Designing a minibinder for a plant glutaredoxin domain

The binder covers a mostly helical surface on a glutaredoxin domain-containing protein from a flowering plant. Two target helices present methionine and leucine side chains among polar and charged neighbours, with loops along the edges.

Target sequence: MERVSRMVSEKPVVIFSKNSCCMSHTIKSLFCDLGVHPSVHELDEMQRGREIEAALSRLGCNPTVPAVFIGGELVGGENEVMSLHLQRSLKPMLKRAGALWV

The starting binder has 83 residues and meets this surface with its second and third helices.

Starting sequence: SEEYREALEELKRELEEEFERYRRKGGDGEAGMRALHRKLFEIIMRVAKRLRDKLSPEEIAEFFRDFFSIARETFEELRRRNQ

Modelled complex:
């Protein structure tokens, strides 16, 4: 849990994913289109990836990836992020977290 | 809701068309897979923006849940075939 908390503090947007997870690409493309460069952690490339995945599961992530944090707060996966974007709520959240300026 | 069903069917049809196009081209390599993912993103954004003012927040969330469930299975099957 402490490792996840530290990791989500490193940038305004943090994404946990796996190279085997196709839906992570959709989320990365959205942020790229918005001009945001998230900190991405590919859990299947990390030595402690299973520990991090277990922590995400305890936070309620199911499936565990992709998991998106904005401003240190869990937003969710592709469903939640895309829904927020379509409702015009994602950009304001990114601005509050310092990921977007003016 | 009829617009929900129509949009989901449109997304499914376009996804299948792009997968078939990918397969016909010999369907491998990271570049081909990346192009397929970018195309999927473009399709979903186009359809979703059309629905934005026609669906409640709850319907939008359900729509993405249903579609991404289908897309996740489809991409996983494609990955298994290309290994």

All structures and effects described here are predictions from a structural model, unverified by experiment. Each trial alters the baseline, meaning the best design so far. Replaced residues always belong to the binder, and the residues they touch belong to the target.

Problem 1. Lys49 on helix 2 grazes target Leu86, and Ala71 on helix 3 rests against Met23. If K49E+A71I were made, would predicted binding suffer?

Solution. No, it is predicted to improve, and both replacements enter the baseline. Glu49 makes no lasting contact, while Ile71 stays against Met23. The larger side chain may cover that methionine better, though its effect cannot be separated from the charge reversal.

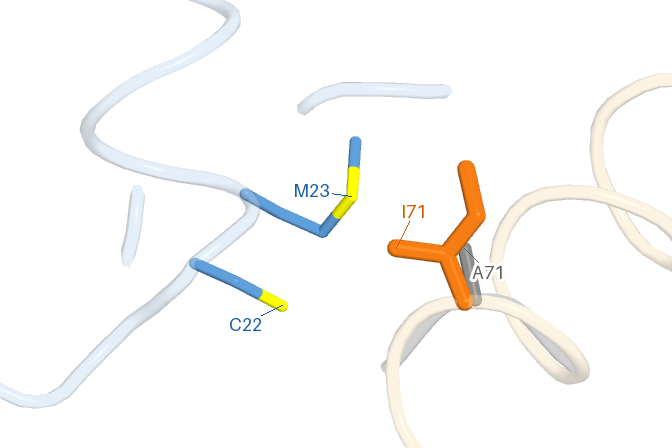
A71I beside target Cys22 and Met23, with the old side chain gray, the new one orange and target residues blue. Each close-up shows one of several predicted models, with close polar atoms joined by dashes; the discussion ignores those that don't recur across predictions.

Problem 2. On helix 3, Phe64 lies against target Met82 and Leu86. Binder Arg72 touches Met23 and Pro63, hydrogen-bonds to the Val65 backbone and forms a salt bridge with Glu78. Up, down or flat: how does F64V+R72L affect modelled binding?

Solution. Down. Val64 touches Asn79 and Met82 but misses Leu86, and Leu72 only brushes Met23. Shorter reach and the loss of arginine's polar bonds probably outweigh the contacts gained elsewhere.

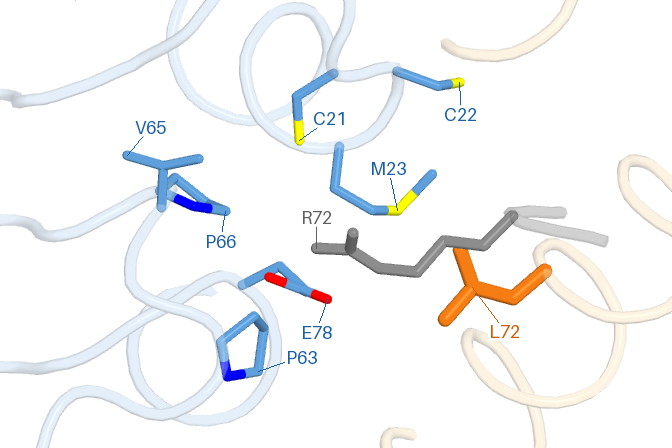
R72L beside target Met23, Pro63, Val65 and Glu78.

Problem 3. Phe68 on helix 3 sits among target Met23, Glu78 and Met82, one turn from binder Arg72 and its bonds to Val65 and Glu78. Predict the outcome of F68M+R72V on complex formation.

Solution. Complex formation is predicted to be strongly disfavoured. No reliable bound arrangement emerges, so new contacts cannot be assigned. Removing an aromatic ring and a salt bridge together may leave helix 3 poorly anchored.

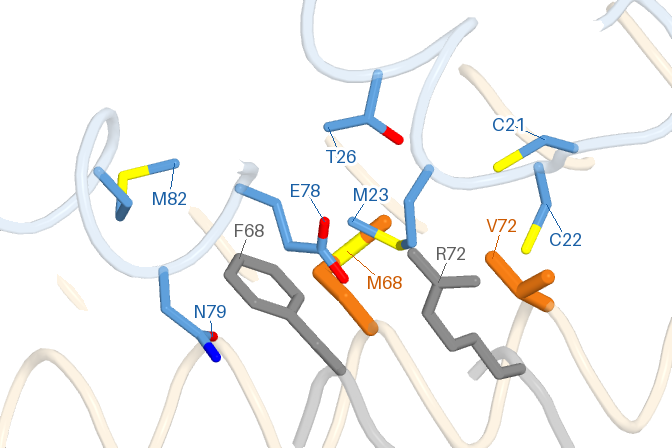
F68M+R72V laid onto the baseline pose, near target Met23, Glu78 and Met82.

Problem 4. Ala48 on helix 2 skims target Leu86, and Phe75 on helix 3 leans on Cys22. Would predicted binding suffer under A48G+F75L?

Solution. Yes, severely. Gly48 and Leu75 keep the same partners, so their contacts do not explain the drop. Glycine's flexibility may destabilize helix 2.

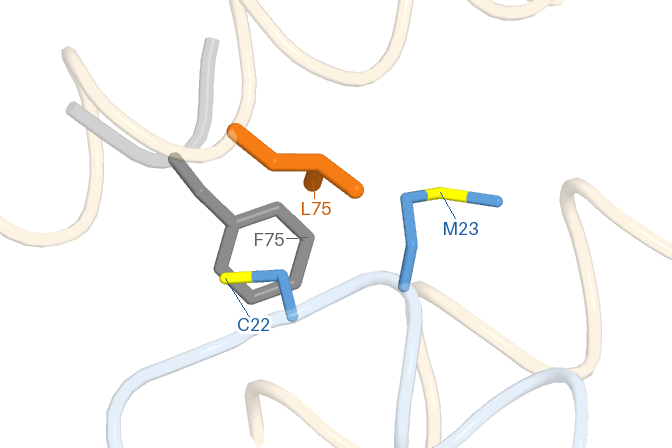
F75L beside target Cys22 and Met23.

Problem 5. On helix 2, Phe41 covers target Ser29, Leu30 and Asp33, while Ala48 just reaches Leu86. Does F41L+A48E send modelled binding up, down or leave it flat?

Solution. Far down. Leu41 keeps Ser29 and Leu30 but loses Asp33. Glu48 presses on Leu86 and hydrogen-bonds to His85. That bond may be too little compensation for giving up a broad ring and placing a charge against a leucine.

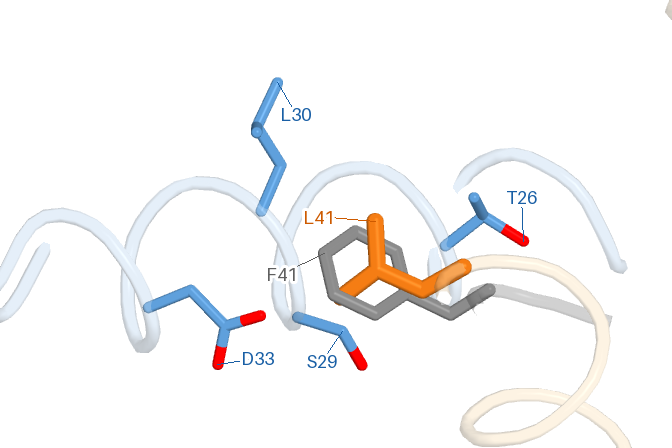
F41L among target Thr26, Ser29, Leu30 and Asp33.

Problem 6. On helix 3, Arg65 rests on target Asn79, and Arg72 bonds to Val65 and Glu78. Predict the effect of R65Y+R72E on complex formation.

Solution. It is predicted to be heavily disfavoured, and the binder's placement becomes uncertain. Glu72 would face the like charge of target Glu78, a plausible cause, although Tyr65 may contribute.

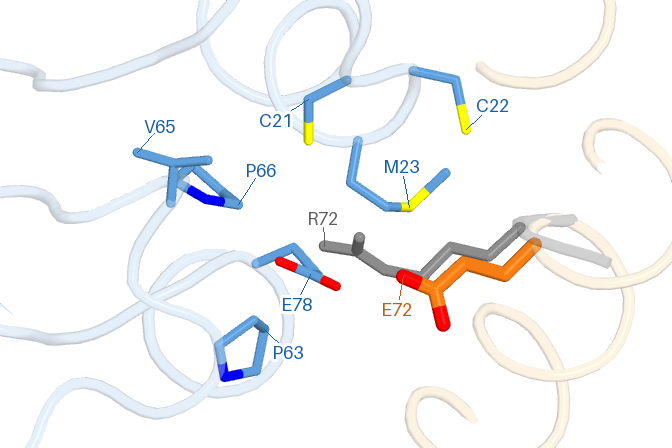
R72E near target Met23, Pro63, Val65 and Glu78.

Problem 7. Arg52 on helix 2 lies near the like charge of target Arg88, and binder Phe68 touches Met23, Glu78 and Met82. If R52N+F68R were made, would computed binding suffer?

Solution. Yes, greatly. Asn52 touches Leu86 and bonds to its backbone. Arg68 meets Met23 and Pro63, bonds to the Val65 backbone and pairs with Glu78. However, the binder shifts: its Ile60 leaves Leu86, and its Ile71 and Arg72 leave Met23. The new polar bonds apparently fail to repay the lost packing.

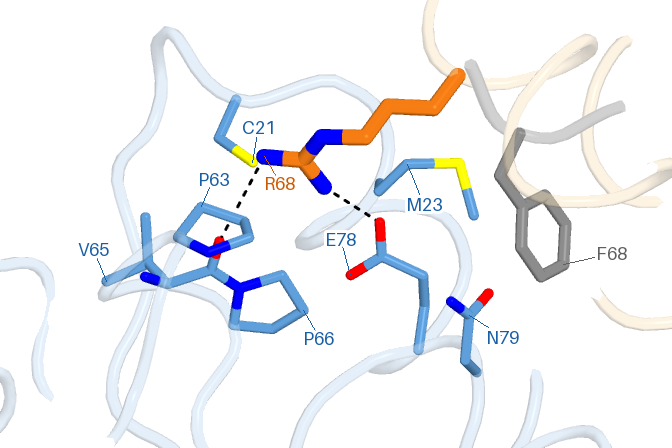
F68R beside target Met23, Pro63, Val65 and Glu78.

Problem 8. Ile44 on helix 2 lightly contacts target Thr26 and Met82, while binder Phe64 covers Met82 and Leu86. Up, down or flat: what is expected of binding with I44L+F64H?

Solution. Sharply down, with no dependable model of the complex. Histidine is smaller and more polar than phenylalanine and probably suits this greasy patch poorly, though the trial does not isolate it.

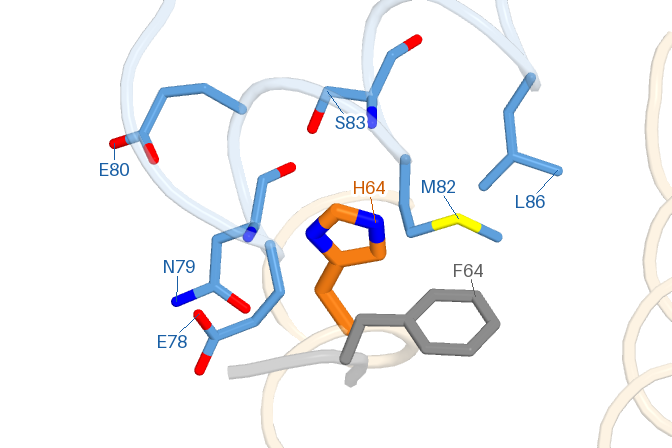
F64H near target Asn79, Met82, Ser83 and Leu86.

Problem 9. Met45 on helix 2 brushes target Leu30, Met82 and His85, and binder Arg65 lies against Asn79. Predict how M45Q+R65K affects complex formation.

Solution. Complex formation is predicted to be much less favourable. Gln45 only grazes His85, Lys65 scarcely reaches Asn79, and binder Phe64 loses Met82. These modest-looking replacements seem to loosen the packing around that methionine.

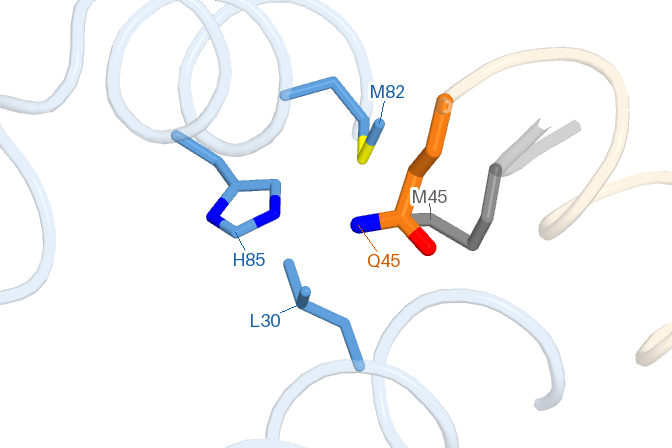
M45Q beside target Leu30, Met82 and His85.

Problem 10. Binder Arg65 contacts target Asn79, while binder Arg72 spans Met23, Pro63, Val65 and Glu78. Would R65T+R72V harm predicted binding?

Solution. Yes, badly, and the binder cannot be placed with confidence. Valine cannot supply arginine's polar bonds. Both new residues also branch close to the backbone, which may weaken helix 3.

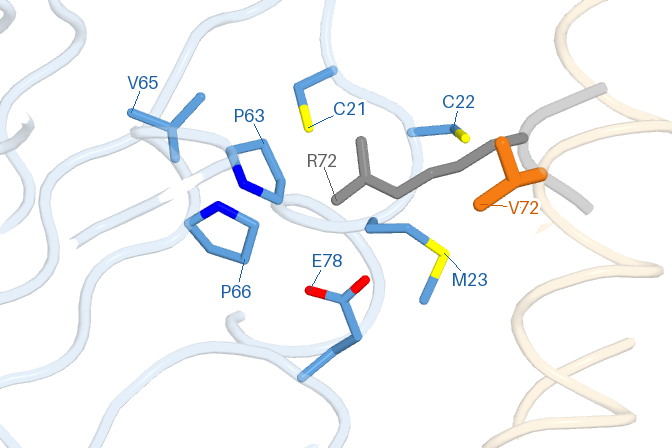
R72V near target Met23, Pro63, Val65 and Glu78.

Problem 11. His37 on helix 2 sits against target His25, and Phe75 on helix 3 against Cys22. Up, down or flat: how does H37V+F75M affect modelled binding?

Solution. Far up, and both replacements join the baseline. Val37 settles on Cys22, which Met75 touches only lightly. The binder shifts, so that its Arg34 meets His25 and bonds to the Asn19 backbone, while its Phe41 trades Ser29 and Leu30 for Met23. The gain probably comes from this new seating, which cannot be credited to either replacement alone.

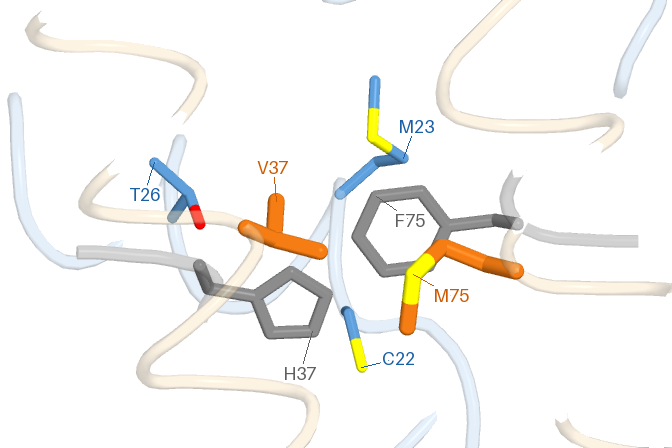
H37V+F75M near target Cys22, Met23 and Thr26, with the earlier binder laid onto the variant's pose.

Problem 12. Binder Phe41 now touches target Met23, Thr26, Glu78 and Met82, and binder Phe64 touches Met82, Ser83 and Leu86. Predict the outcome of F41Y+F64Y on complex formation.

Solution. It is predicted to be strongly disfavoured, with no trustworthy pose. Each ring gains only a hydroxyl, suggesting that at least one site lacks the room or the hydrogen-bond partner for it.

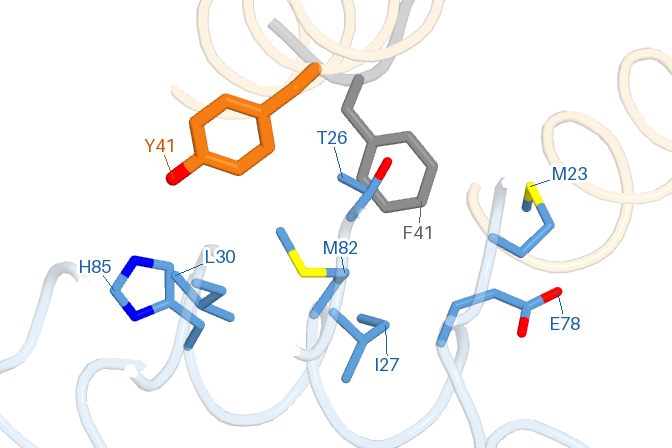
F41Y laid onto the baseline pose, among target Met23, Thr26, Glu78 and Met82.

Problem 13. Ala7 on helix 1 has no stable target contact, and Glu30 on helix 2 skims Asn19, Ser20 and Cys22. If A7L+E30F were made, would predicted binding suffer?

Solution. No, it is expected to hold about steady, and the baseline stays. Leu7 also lacks a stable contact. Phe30 rests on Ser20, but binder Arg34 loses its bond to Asn19, so the effects may cancel.

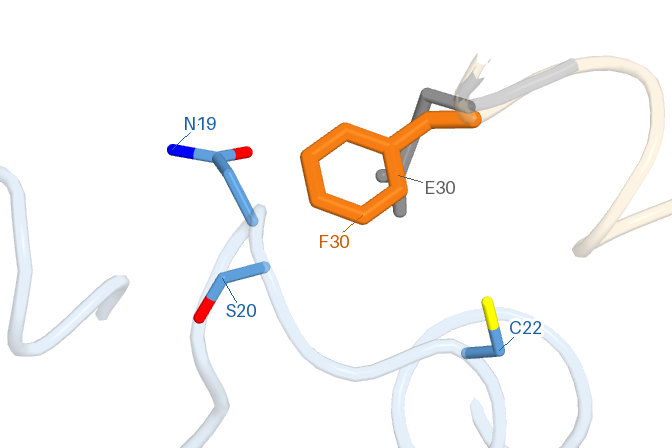
E30F beside target Asn19, Ser20 and Cys22.

Problem 14. On helix 2, Met33 grazes target Cys22, while Arg52 lies on Leu86 near positively charged Arg88. Is computed binding up, down or flat with M33I+R52Y?

Solution. Down. Ile33 fits against Cys22, Tyr52 contacts Leu86 and Gln87, and binder Arg38 gains a salt bridge to Asp33. These contacts look helpful and leave the decline unexplained.

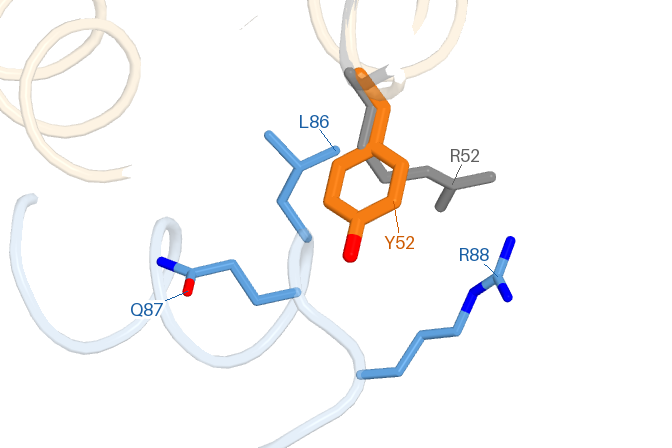
R52Y beside target Leu86, Gln87 and Arg88.

Problem 15. On helix 2, Glu30 lightly touches target Asn19, Ser20 and Cys22, and Glu49 now rests on Leu86. Predict the effect of E30R+E49L on complex formation.

Solution. It is predicted to be essentially unaffected, so neither replacement is kept. Arg30 meets Asn19 and bonds to its backbone, Leu49 keeps Leu86, and binder Met45 loses Met82. Both replaced positions may be tolerant, or gains and losses may balance.

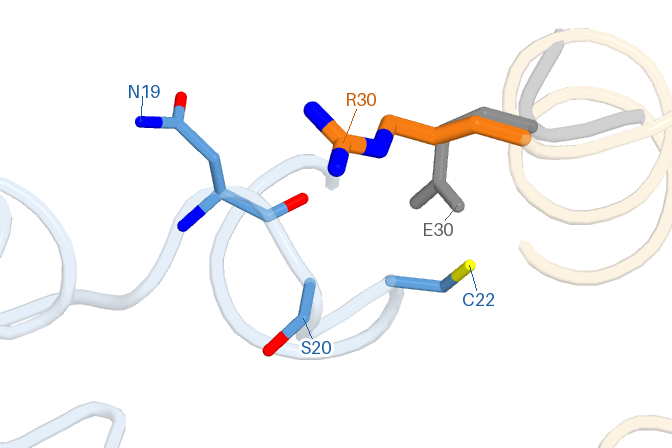
E30R beside target Asn19, Ser20 and Cys22.

Problem 16. Binder Met45 lies against target Met82 and Leu86, and Pro57 on helix 3 brushes Gln87. Would modelled binding suffer with M45D+P57I?

Solution. Yes, by a wide margin, and no convincing bound arrangement appears. Burying a short, charged aspartate against hydrophobic residues is probably costly, though losing the proline could also matter.

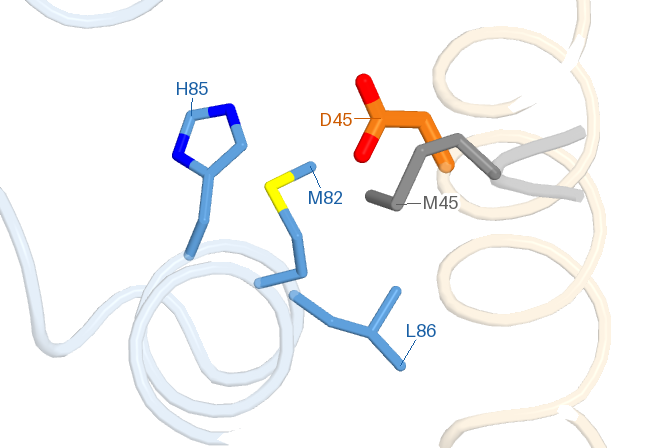
M45D laid onto the baseline pose, near target Met82, His85 and Leu86.

Problem 17. On helix 3, Ala61 just reaches target Ser83, and Glu76 has no lasting contact. Up, down or flat: how does A61L+E76A affect predicted binding?

Solution. Up, and both replacements are kept. Leu61 lies against Asn79 and Glu80, and binder Phe64 gains Asn79, while Ala76 has no steady partner. The extra packing is a likely reason, although alanine may help by stabilizing the helix.

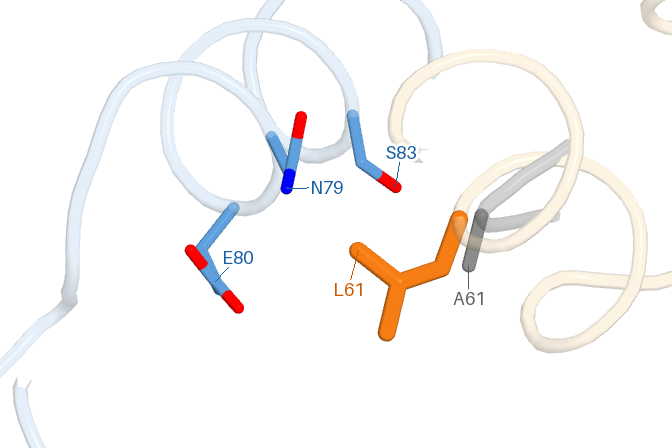
A61L beside target Asn79, Glu80 and Ser83.

The best design overall comes from trial 17 and carries H37V+K49E+A61L+A71I+F75M+E76A. It is predicted to bind far better than the start, and its interface is modelled with confidence.

Final sequence: SEEYREALEELKRELEEEFERYRRKGGDGEAGMRALVRKLFEIIMRVAERLRDKLSPEEILEFFRDFFSIIRETMAELRRRNQ

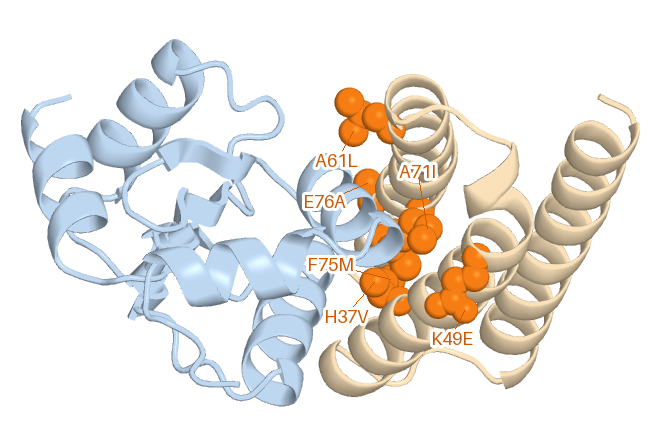
The final complex, with the target pale blue, the binder pale orange and side chains that differ from the start as orange spheres.

The predictions favour a hydrophobic core over target Met23, Met82 and Leu86. The binder supplies it with phenylalanines at 41, 64 and 68, supported by Met45, a small Ala48, Ile60 and Ile71, and extends it with Leu61. Beside this core, they favour arginine at 72, which reaches both target Glu78 and the Val65 backbone. Binder Val37 and Met75 together favour a seating in which binder Arg34 bonds to target Asn19.

Because the replacements come in pairs, preferences at single positions remain inferences. Binder positions 7, 30 and 49 appear tolerant. The predictions argue against shrinking the core rings or making them more polar, putting polar residues at 45, placing glycine or glutamate at 48, and removing Arg72. They also discourage trading established hydrophobic packing for extra hydrogen bonds.